User: The target is a cyanovirin-N domain-containing protein from Hypholoma sublateritium, possibly just one domain of it: MQLTTTFIAVFATAFAAFRGAEAQGFGVTCTNPVLSGSILTATCGNGHGGQTNSALDLNACVGLSGGNLVCQSNGDFLAHGCTGCSLIDVVISCDCPGFTFITLDECVTNDFGLLTCS

The starting binder is a nanobody: QVQLQESGGGVVGPGGSLRLACAFSGRIDDDLIMAWFRQTPGEERDFVAAIALRNDRTSYGDFVEGRFTITRDNAKNTVNLQMNFLKPEDTADYYCAALVRLGPDDHSPYWGQGTQVTVSS

Computed backbone of the complex, before any changes:
């Protein structure tokens, strides 16, 4: 009897997960980023061989300057009129009121499994 | 700068399919995200789909609901949007965009000219 169950190992080997614990953009060592409202969640390597599910309110990291999304401590980007925000990989885009985007690796880091503002 | 050219738009009946293509060239970094947006006159732009060239991760707008698929052809520097089960509400101008980070405060999308999709019913 021939049962060919091809397990395609769709394990995303965490290709960058083993590069060390230096403070880099979260996209290097985190996977499965999701945006809900202003809350970014992701599964992040903790620097010790394990992973942590972490959440971060991007209002703490992202603001608006001259109509453009920027990294800004307590920038409160949603309070400045940004709507229609989407997460594409590690990039957030919004209408503020004009279309603008920023790469969240500039604003968010993985601190030993915890998403934090850079 | 990035240069974009869309193709593949047209008229189709409900339930039909279309395949849009976006050829891109110019300054192409590993960080490039290629995206499709759509817009009807007088309305805000809707996000349709994106693919990150760094790692081939994809994202879709909620309204897509599994009907569209974004893929890329590395050999031809194109991204394609396969649109299946088209509905009249999918009628719009579809724009290819390149989301390019040029610096911490310099994030500028490059837009194509758009291609019209009309789902007649």
């Amino acid at each position: 009897m021939q049962l060919t169950t091809t397990f395609i190992a769709v394990f995303a080997t965490a290709f960058a997960a083993f590069r060390g614990a230096e403070a880099q953009g979260f996209g290097v060592t985190c996977t499965n980023p999701v945006l809900s409202g202003s809350i970014l969640t992701a599964t992040c390597g903790n620097g010790h061989g394990g992973q942590t599910n972490s959440a971060l309110d991007l209002n703490a990291c992202v603001g608006l300057s001259g109509g453009n999304l920027v990294c800004q401590s307590n920038g409160d980007f949603l309070a400045h009129g940004c709507t229609g925000c989407s997460l594409i990989d590690v990039v957030i885009s919004c209408d503020c009121p004009g279309f603008t985007f920023i790469t969240l690796d500039e604003c968010v880091t993985n601190d030993f499994g915890l998403l934090t503002c850079s | 700068q990035v240069q974009l050219q869309e193709s593949g738009g047209g008229v189709v009946g409900p339930g039909g399919s279309l395949r849009l293509a976006c050829a891109f060239s110019g300054r192409i970094d590993d960080d490039l995200i290629m995206a499709w947006f759509r817009q009807t006159p007088g309305e805000e732009r809707d996000f349709v789909a994106a693919i990150a060239l760094r790692n081939d991760r994809t994202s879709y707008g909620d309204f897509v609901e599994g009907r569209f698929t974004i893929t890329r052809d590395n050999a031809k520097n194109t991204v394609n949007l396969q649109m299946n089960f088209l509905k009249p509400e999918d009628t719009a101008d579809y724009y290819c965009a390149a989301l390019v980070r040029l610096g911490p405060d310099d994030h500028s999308p490059y837009w194509g000219q758009g291609t019209q999709v009309t789902v007649s019913s």

Where does it sit?

Model: It covers a site made mostly of strands. Its CDR1 and CDR2 meet target Ile88, Asp89 and Val91, its framework reaches target Phe99, and CDR3 lies over target Phe99, Phe101, Ile102, Thr103 and the helical Glu106. Numbering is sequential along each chain and follows no antibody scheme. All structures and binding effects here are computed, not measured. Each variant is built on, and compared with, the incumbent: the best design so far.

User: What does Asp31Arg do in the binder's CDR1?

Model: It gives a poorer predicted binder. Asp31 has no lasting contact with the target, and the variant cannot be placed reliably, so the contacts leave the loss unexplained.

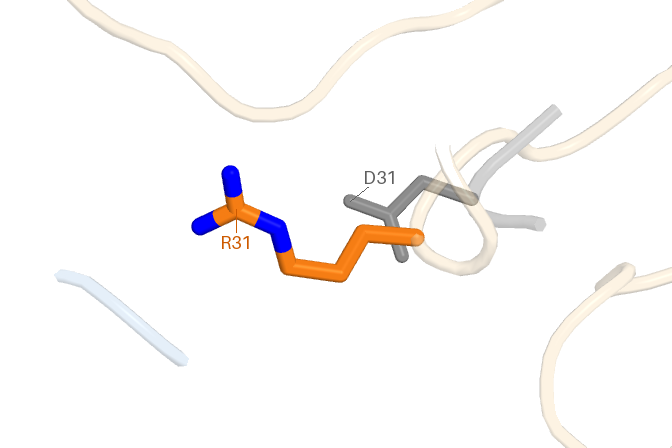
Asp31Arg has no target residue near enough to draw; close-ups show old side chains gray, new ones orange and target residues blue. Dashes in these pictures mark polar contacts in a single prediction; the text goes by what most predictions agree on, which may be fewer bonds.

User: And Arg101Asn, in CDR3?

Model: The modelled interaction gets weaker. Binder Arg101 rests against target Thr103 and Glu106, forming a salt bridge with the latter. The variant's placement is uncertain, but a short, neutral asparagine cannot supply that charge pairing, a likely reason for the loss.

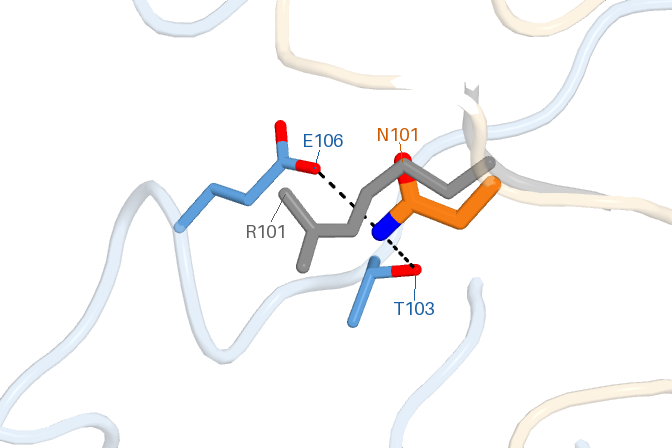
Arg101Asn with target Thr103 and Glu106.

User: How about Ala52Met + Val100Gly?

Model: The pair scores below the incumbent. Binder Ala52, in CDR2, sits against target Asp89, while Val100, in CDR3, only grazes target Phe101. No dependable pose emerges. Methionine may crowd the interface or glycine may loosen the loop; their effects cannot be separated.

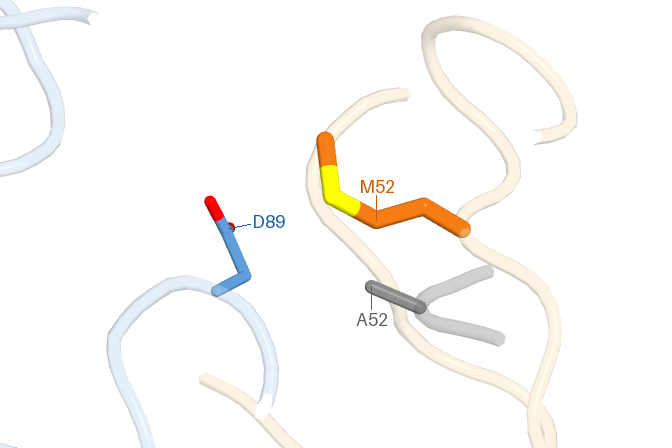
Ala52Met with target Asp89.

User: What about Ile33Phe, in CDR1?

Model: That is a predicted loss. Binder Ile33 nestles against target Ile88 and Val91, aliphatic against aliphatic. The variant has no trustworthy placement; a rigid aromatic ring is probably too bulky for this spot.

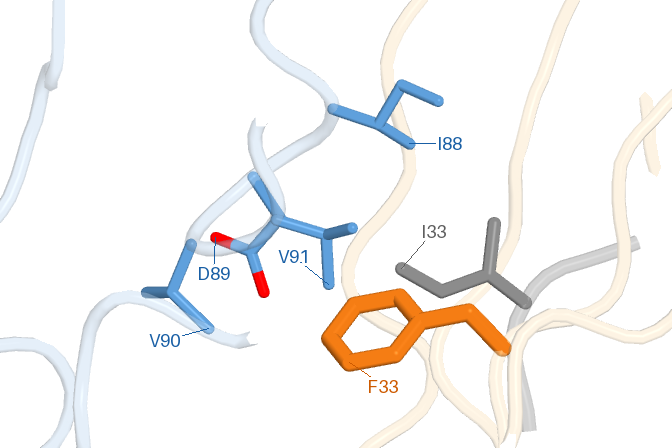
Ile33Phe with target Ile88, Asp89, Val90 and Val91.

User: How does Ser108Pro fare in CDR3?

Model: It ranks about level, so the incumbent stays. Serine and proline both just brush target Phe101. The neighbouring binder His107 loses its packing with Phe101 and its hydrogen bond to target Glu106, at no evident cost.

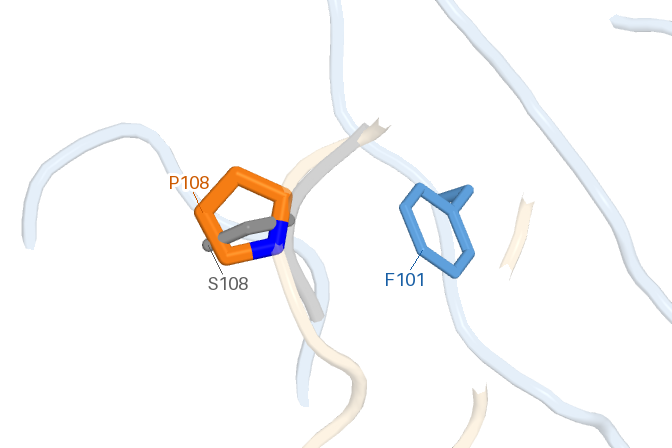
Ser108Pro with target Phe101.

User: And Pro104Ala + Pro109Leu, in the same loop?

Model: This variant ranks lower. Binder Pro104 hardly meets target Glu106, but Pro109 lies against target Phe99 and Phe101. The new pose is uncertain. Removing the prolines may relax CDR3 or spoil its fit to those rings, though neither substitution can be singled out.

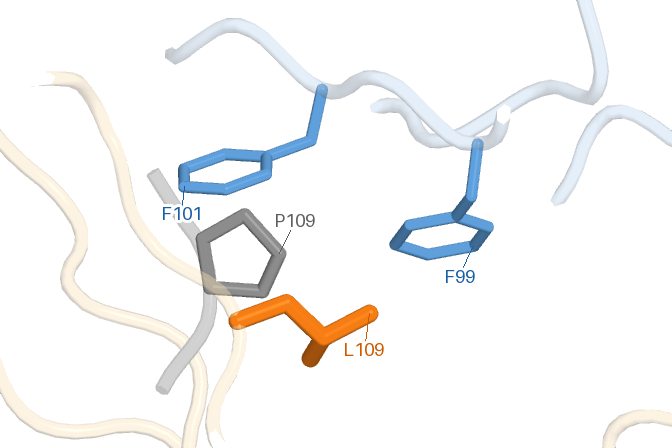
Pro109Leu with target Phe99 and Phe101.

User: What happens with Ala50Trp, in CDR2?

Model: The modelled interaction weakens. Binder Ala50 touches target Ile88, and with tryptophan the complex cannot be modelled with confidence. The broad, rigid ring system plausibly exceeds the available space.

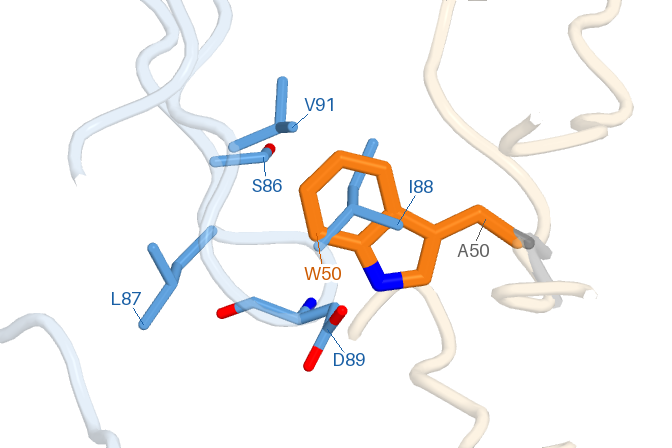
Ala50Trp, overlaid on the earlier pose, with target Ser86, Leu87, Ile88, Asp89 and Val91.

User: What does Ser108Gln do?

Model: It makes a better predicted binder and becomes the incumbent. Like serine, glutamine only skims target Phe101, but binder His107 gains a hydrogen bond to the backbone of target Thr103. The benefit may therefore be indirect, through how CDR3 sits.

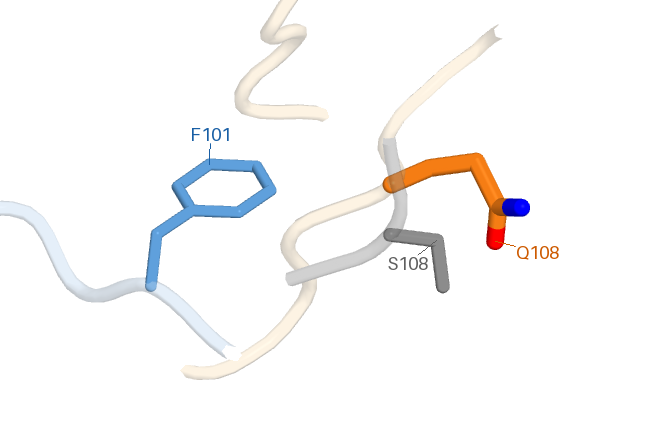
Ser108Gln with target Phe101.

User: How does Ile33Val + Arg57Gln compare?

Model: It scores above the incumbent, and both substitutions carry forward. Binder Val33 keeps the contacts with target Ile88 and Val91. In CDR2, Arg57, which starts out salt-bridged to target Asp89, by now only grazes it and target Asn32 and Pro33; Gln57 lightly touches Ile88 and Asp89. Binder Ser59 also replaces Phe47 against Ile88. These small shifts do not show which substitution helps.

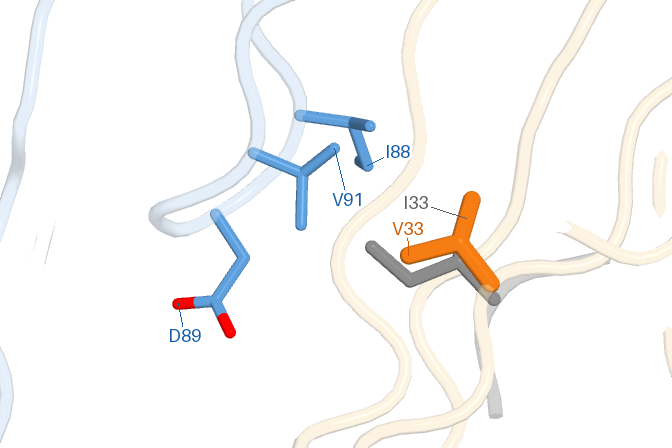
Ile33Val with target Ile88, Asp89 and Val91.

User: And Val33Lys + Ile51Phe?

Model: That brings a large predicted loss, with no reliable pose. Binder Val33 sits on hydrophobic target Ile88 and Val91, where burying a charge should be costly. Ile51 makes no stable target contact, but enlarging it could disturb CDR2, so either may contribute.

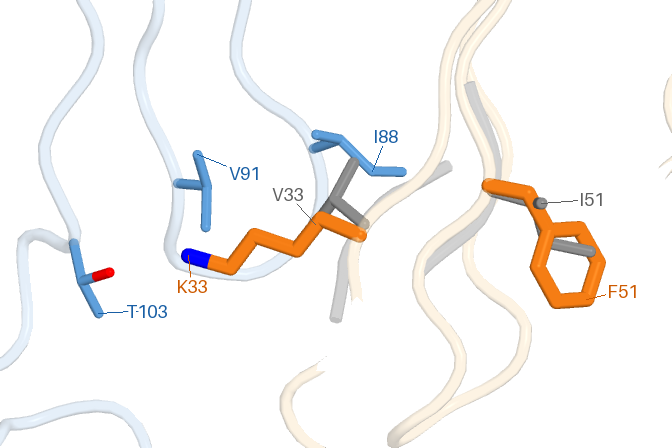
Val33Lys + Ile51Phe, overlaid on the earlier pose, with target Ile88, Val91 and Thr103.

User: What about Asn55Asp + His107Tyr?

Model: It ranks far lower, and its placement is unresolved. Binder Asn55, in CDR2, hydrogen-bonds to target Asp89, so aspartate would bring like charges together. Binder His107 fits against target Phe101 and Ile102 and hydrogen-bonds to Glu106 and the Thr103 backbone, an arrangement the larger tyrosine may not reproduce. Either could explain the drop.

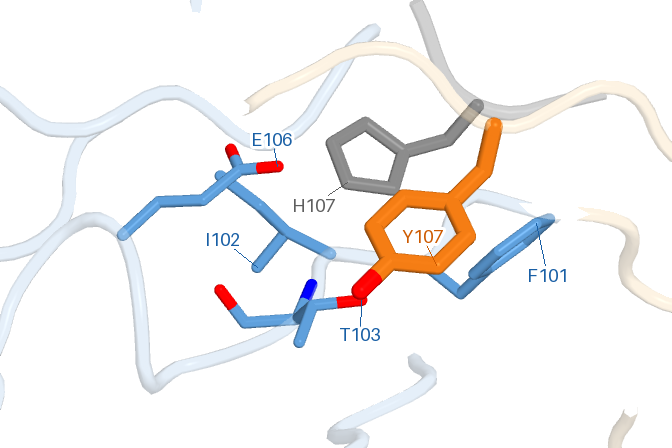
His107Tyr, overlaid on the earlier pose, with target Phe101, Ile102, Thr103 and Glu106.

User: How does Ala50Met + Asp105Asn turn out?

Model: The modelled interaction gets stronger, making this the incumbent. Binder Met50 keeps alanine's contact with target Ile88. In CDR3, binder Asp105 sits near the like-charged target Glu106. Neutral Asn105 instead makes a backbone hydrogen bond with Glu106, leans on target Val70 and hydrogen-bonds to the backbone of target Cys71.

Elsewhere, binder Phe47 moves from target Ser86 to Phe99, and binder Gln57 hydrogen-bonds to the target Asp89 backbone. Binder Ala52 leaves Asp89, and binder Arg45 loses a salt bridge to target Asp95. Relieved repulsion is a plausible explanation, but neither substitution appears alone.

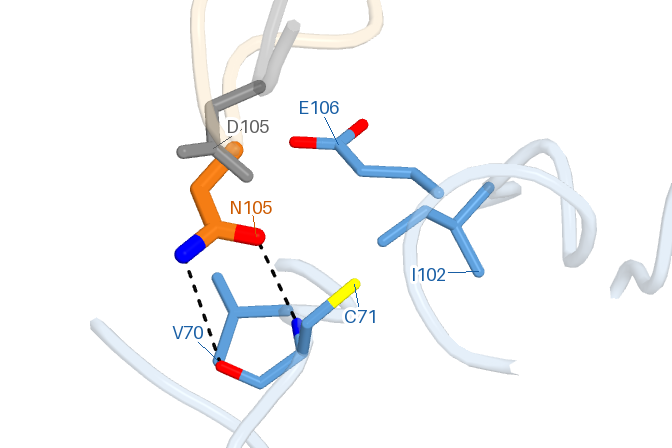
Asp105Asn with target Val70, Cys71, Ile102 and Glu106.

User: What does Ala52Val do?

Model: It is a much poorer predicted binder. Binder Ala52 now lies against target Ile88, and valine yields no credible pose. The gap may be too tight for a branched side chain.

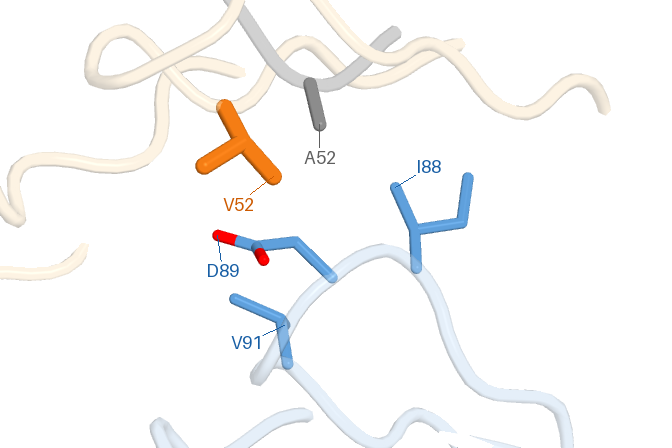
Ala52Val with target Ile88, Asp89 and Val91.

User: And Gln57Lys + Gln108His?

Model: The pair scores far below the incumbent. Binder Gln57 rests on target Ile88 and hydrogen-bonds to the Asp89 backbone, whereas lysine merely brushes Ile88. His108 stays as peripheral to target Phe101 as glutamine, and binder Phe47 leaves target Phe99. New hydrogen bonds, from binder Asn55 to target Asp89 and binder His107 to target Thr103, apparently do not compensate. Losing Gln57's contacts may matter, but its share is unknown.

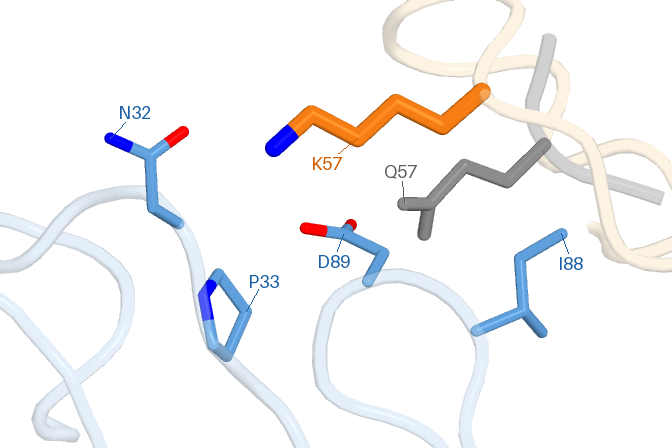
Gln57Lys with target Asn32, Pro33, Ile88 and Asp89.

User: How about Ala52Pro?

Model: The modelled interaction becomes much weaker, and the pose is in doubt. Replacing the methyl group that meets target Ile88 with a ring adds bulk and constrains the backbone. Taken with the valine and methionine variants, this suggests that binder position 52 needs to stay small.

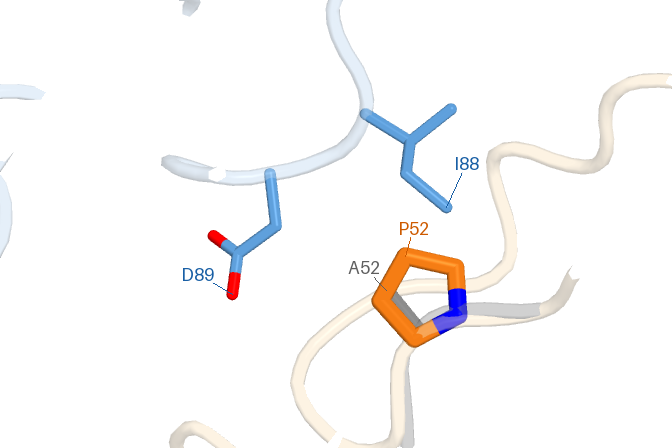
Ala52Pro, overlaid on the earlier pose, with target Ile88 and Asp89.

User: What happens with Val33Met?

Model: It ranks lower. Methionine still contacts target Ile88 and Val91, but binder Ala52 loses its packing with Ile88, as does binder Arg54 with target Asp89. The longer side chain may nudge CDR2 away.

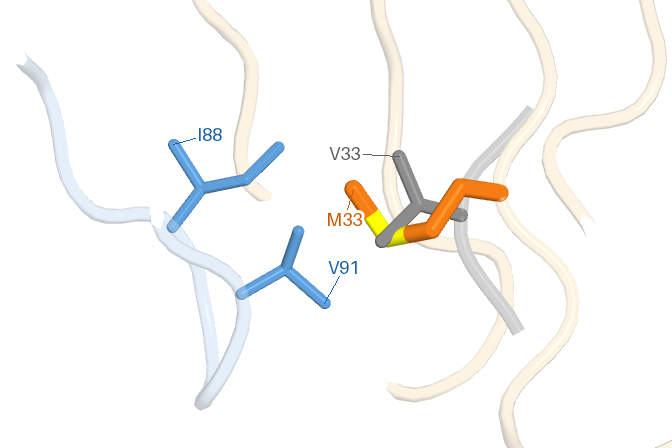
Val33Met with target Ile88 and Val91.

User: And Val33Ile + His107Arg?

Model: Together they give a large predicted loss. Binder Ile33 retains target Val91 but not Ile88. Binder Arg107 keeps target Phe101, loses Ile102, and trades histidine's bond to the Thr103 backbone for another hydrogen bond to that residue. Binder Arg54 also stops packing against target Asp89. Both ends of the interface seem to loosen.

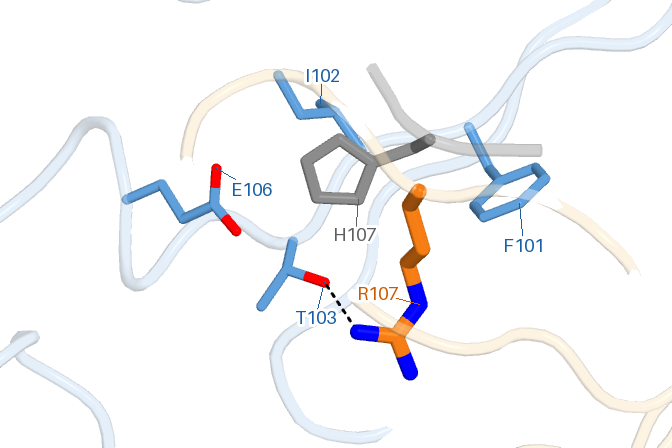
His107Arg with target Phe101, Ile102, Thr103 and Glu106.

User: What about Val33Ile alone?

Model: This is a predicted gain and the new incumbent. Isoleucine meets target Ile88 and Val91 just as valine does, and its extra carbon may fill the space better. That points to His107Arg as the cause of the previous loss. It also hints that Arg57Gln drove the earlier gain alongside Ile33Val, although the background differs.

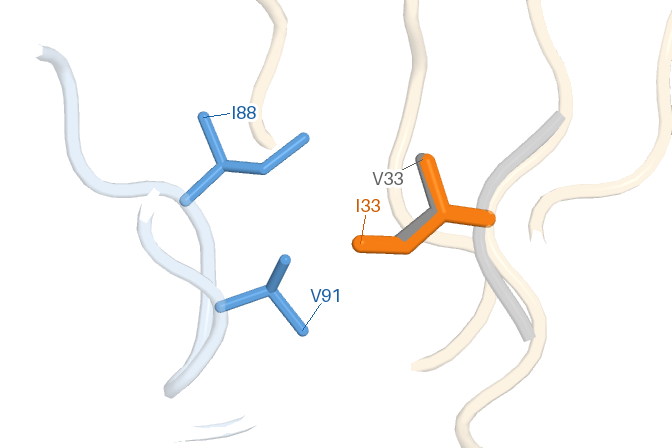
Val33Ile, with the old binder overlaid on the new pose, beside target Ile88 and Val91.

User: How does Met50Ile fare?

Model: It scores below the incumbent. Binder Ile50 still touches target Ile88, but the pose shifts, and binder Ile33 and Ala52 both lose that residue. Branching near the backbone may fit less well here than flexible methionine.

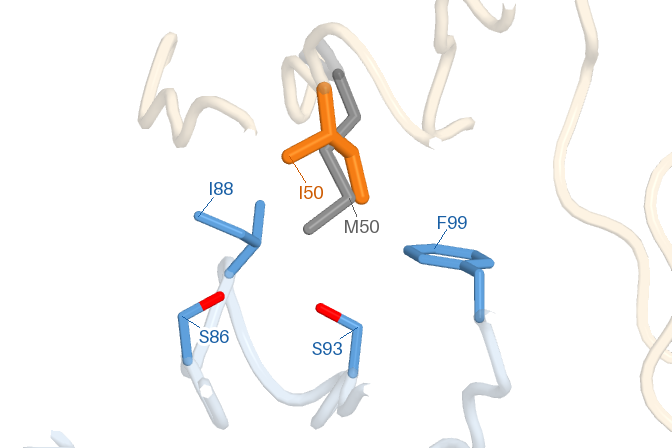
Met50Ile with target Ser86, Ile88, Ser93 and Phe99.

User: Which design is best overall?

Model: It is the one carrying Ala50Met + Arg57Gln + Asp105Asn + Ser108Gln, with Ile33 restored. It ranks far higher than the start, and its interface is predicted with confidence: QVQLQESGGGVVGPGGSLRLACAFSGRIDDDLIMAWFRQTPGEERDFVAMIALRNDQTSYGDFVEGRFTITRDNAKNTVNLQMNFLKPEDTADYYCAALVRLGPNDHQPYWGQGTQVTVSS

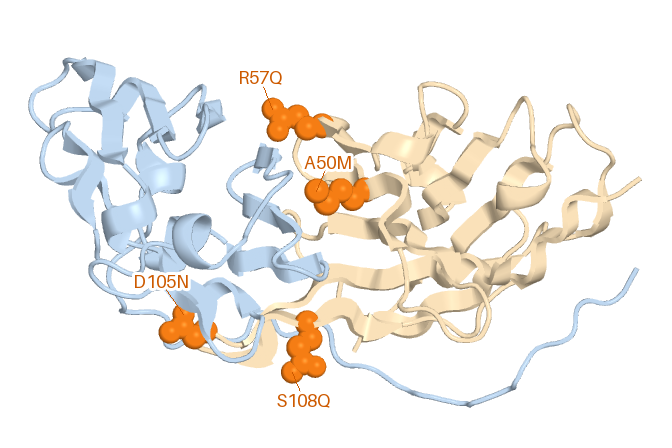
The final complex, with the target pale blue, the binder pale orange and side chains differing from the start as orange spheres.

User: What does this target want from a binder?

Model: The predictions favor closely fitted hydrophobic contacts with polar partners around them. Target Ile88 and Val91 suit binder Ile33, with flexible Met50 and small Ala52 also against Ile88. Target Phe99 and Phe101 are covered by aromatic and aliphatic side chains from binder Phe37, Phe47, Leu99 and Pro109.

For the target's acids, the predictions favor salt bridges from binder Arg54 to Asp89 and from Arg101 to Glu106. Neutral binder Gln57 and Asn105 reach the target backbone at Asp89 and Cys71, though each arrives paired with another substitution. Binder His107 combines packing on target Phe101 and Ile102 with a hydrogen bond to the Thr103 backbone, perhaps helped by neighbouring Gln108.

On the binder, the predictions argue against phenylalanine or methionine at 33, tryptophan or isoleucine at 50, enlarging Ala52, replacing Arg101 with asparagine, and arginine at 31 or 107. Less certainly, because the evidence comes from pairs, they disfavor lysine at 33 or 57, tyrosine at 107, and acidic side chains facing target Asp89 or Glu106.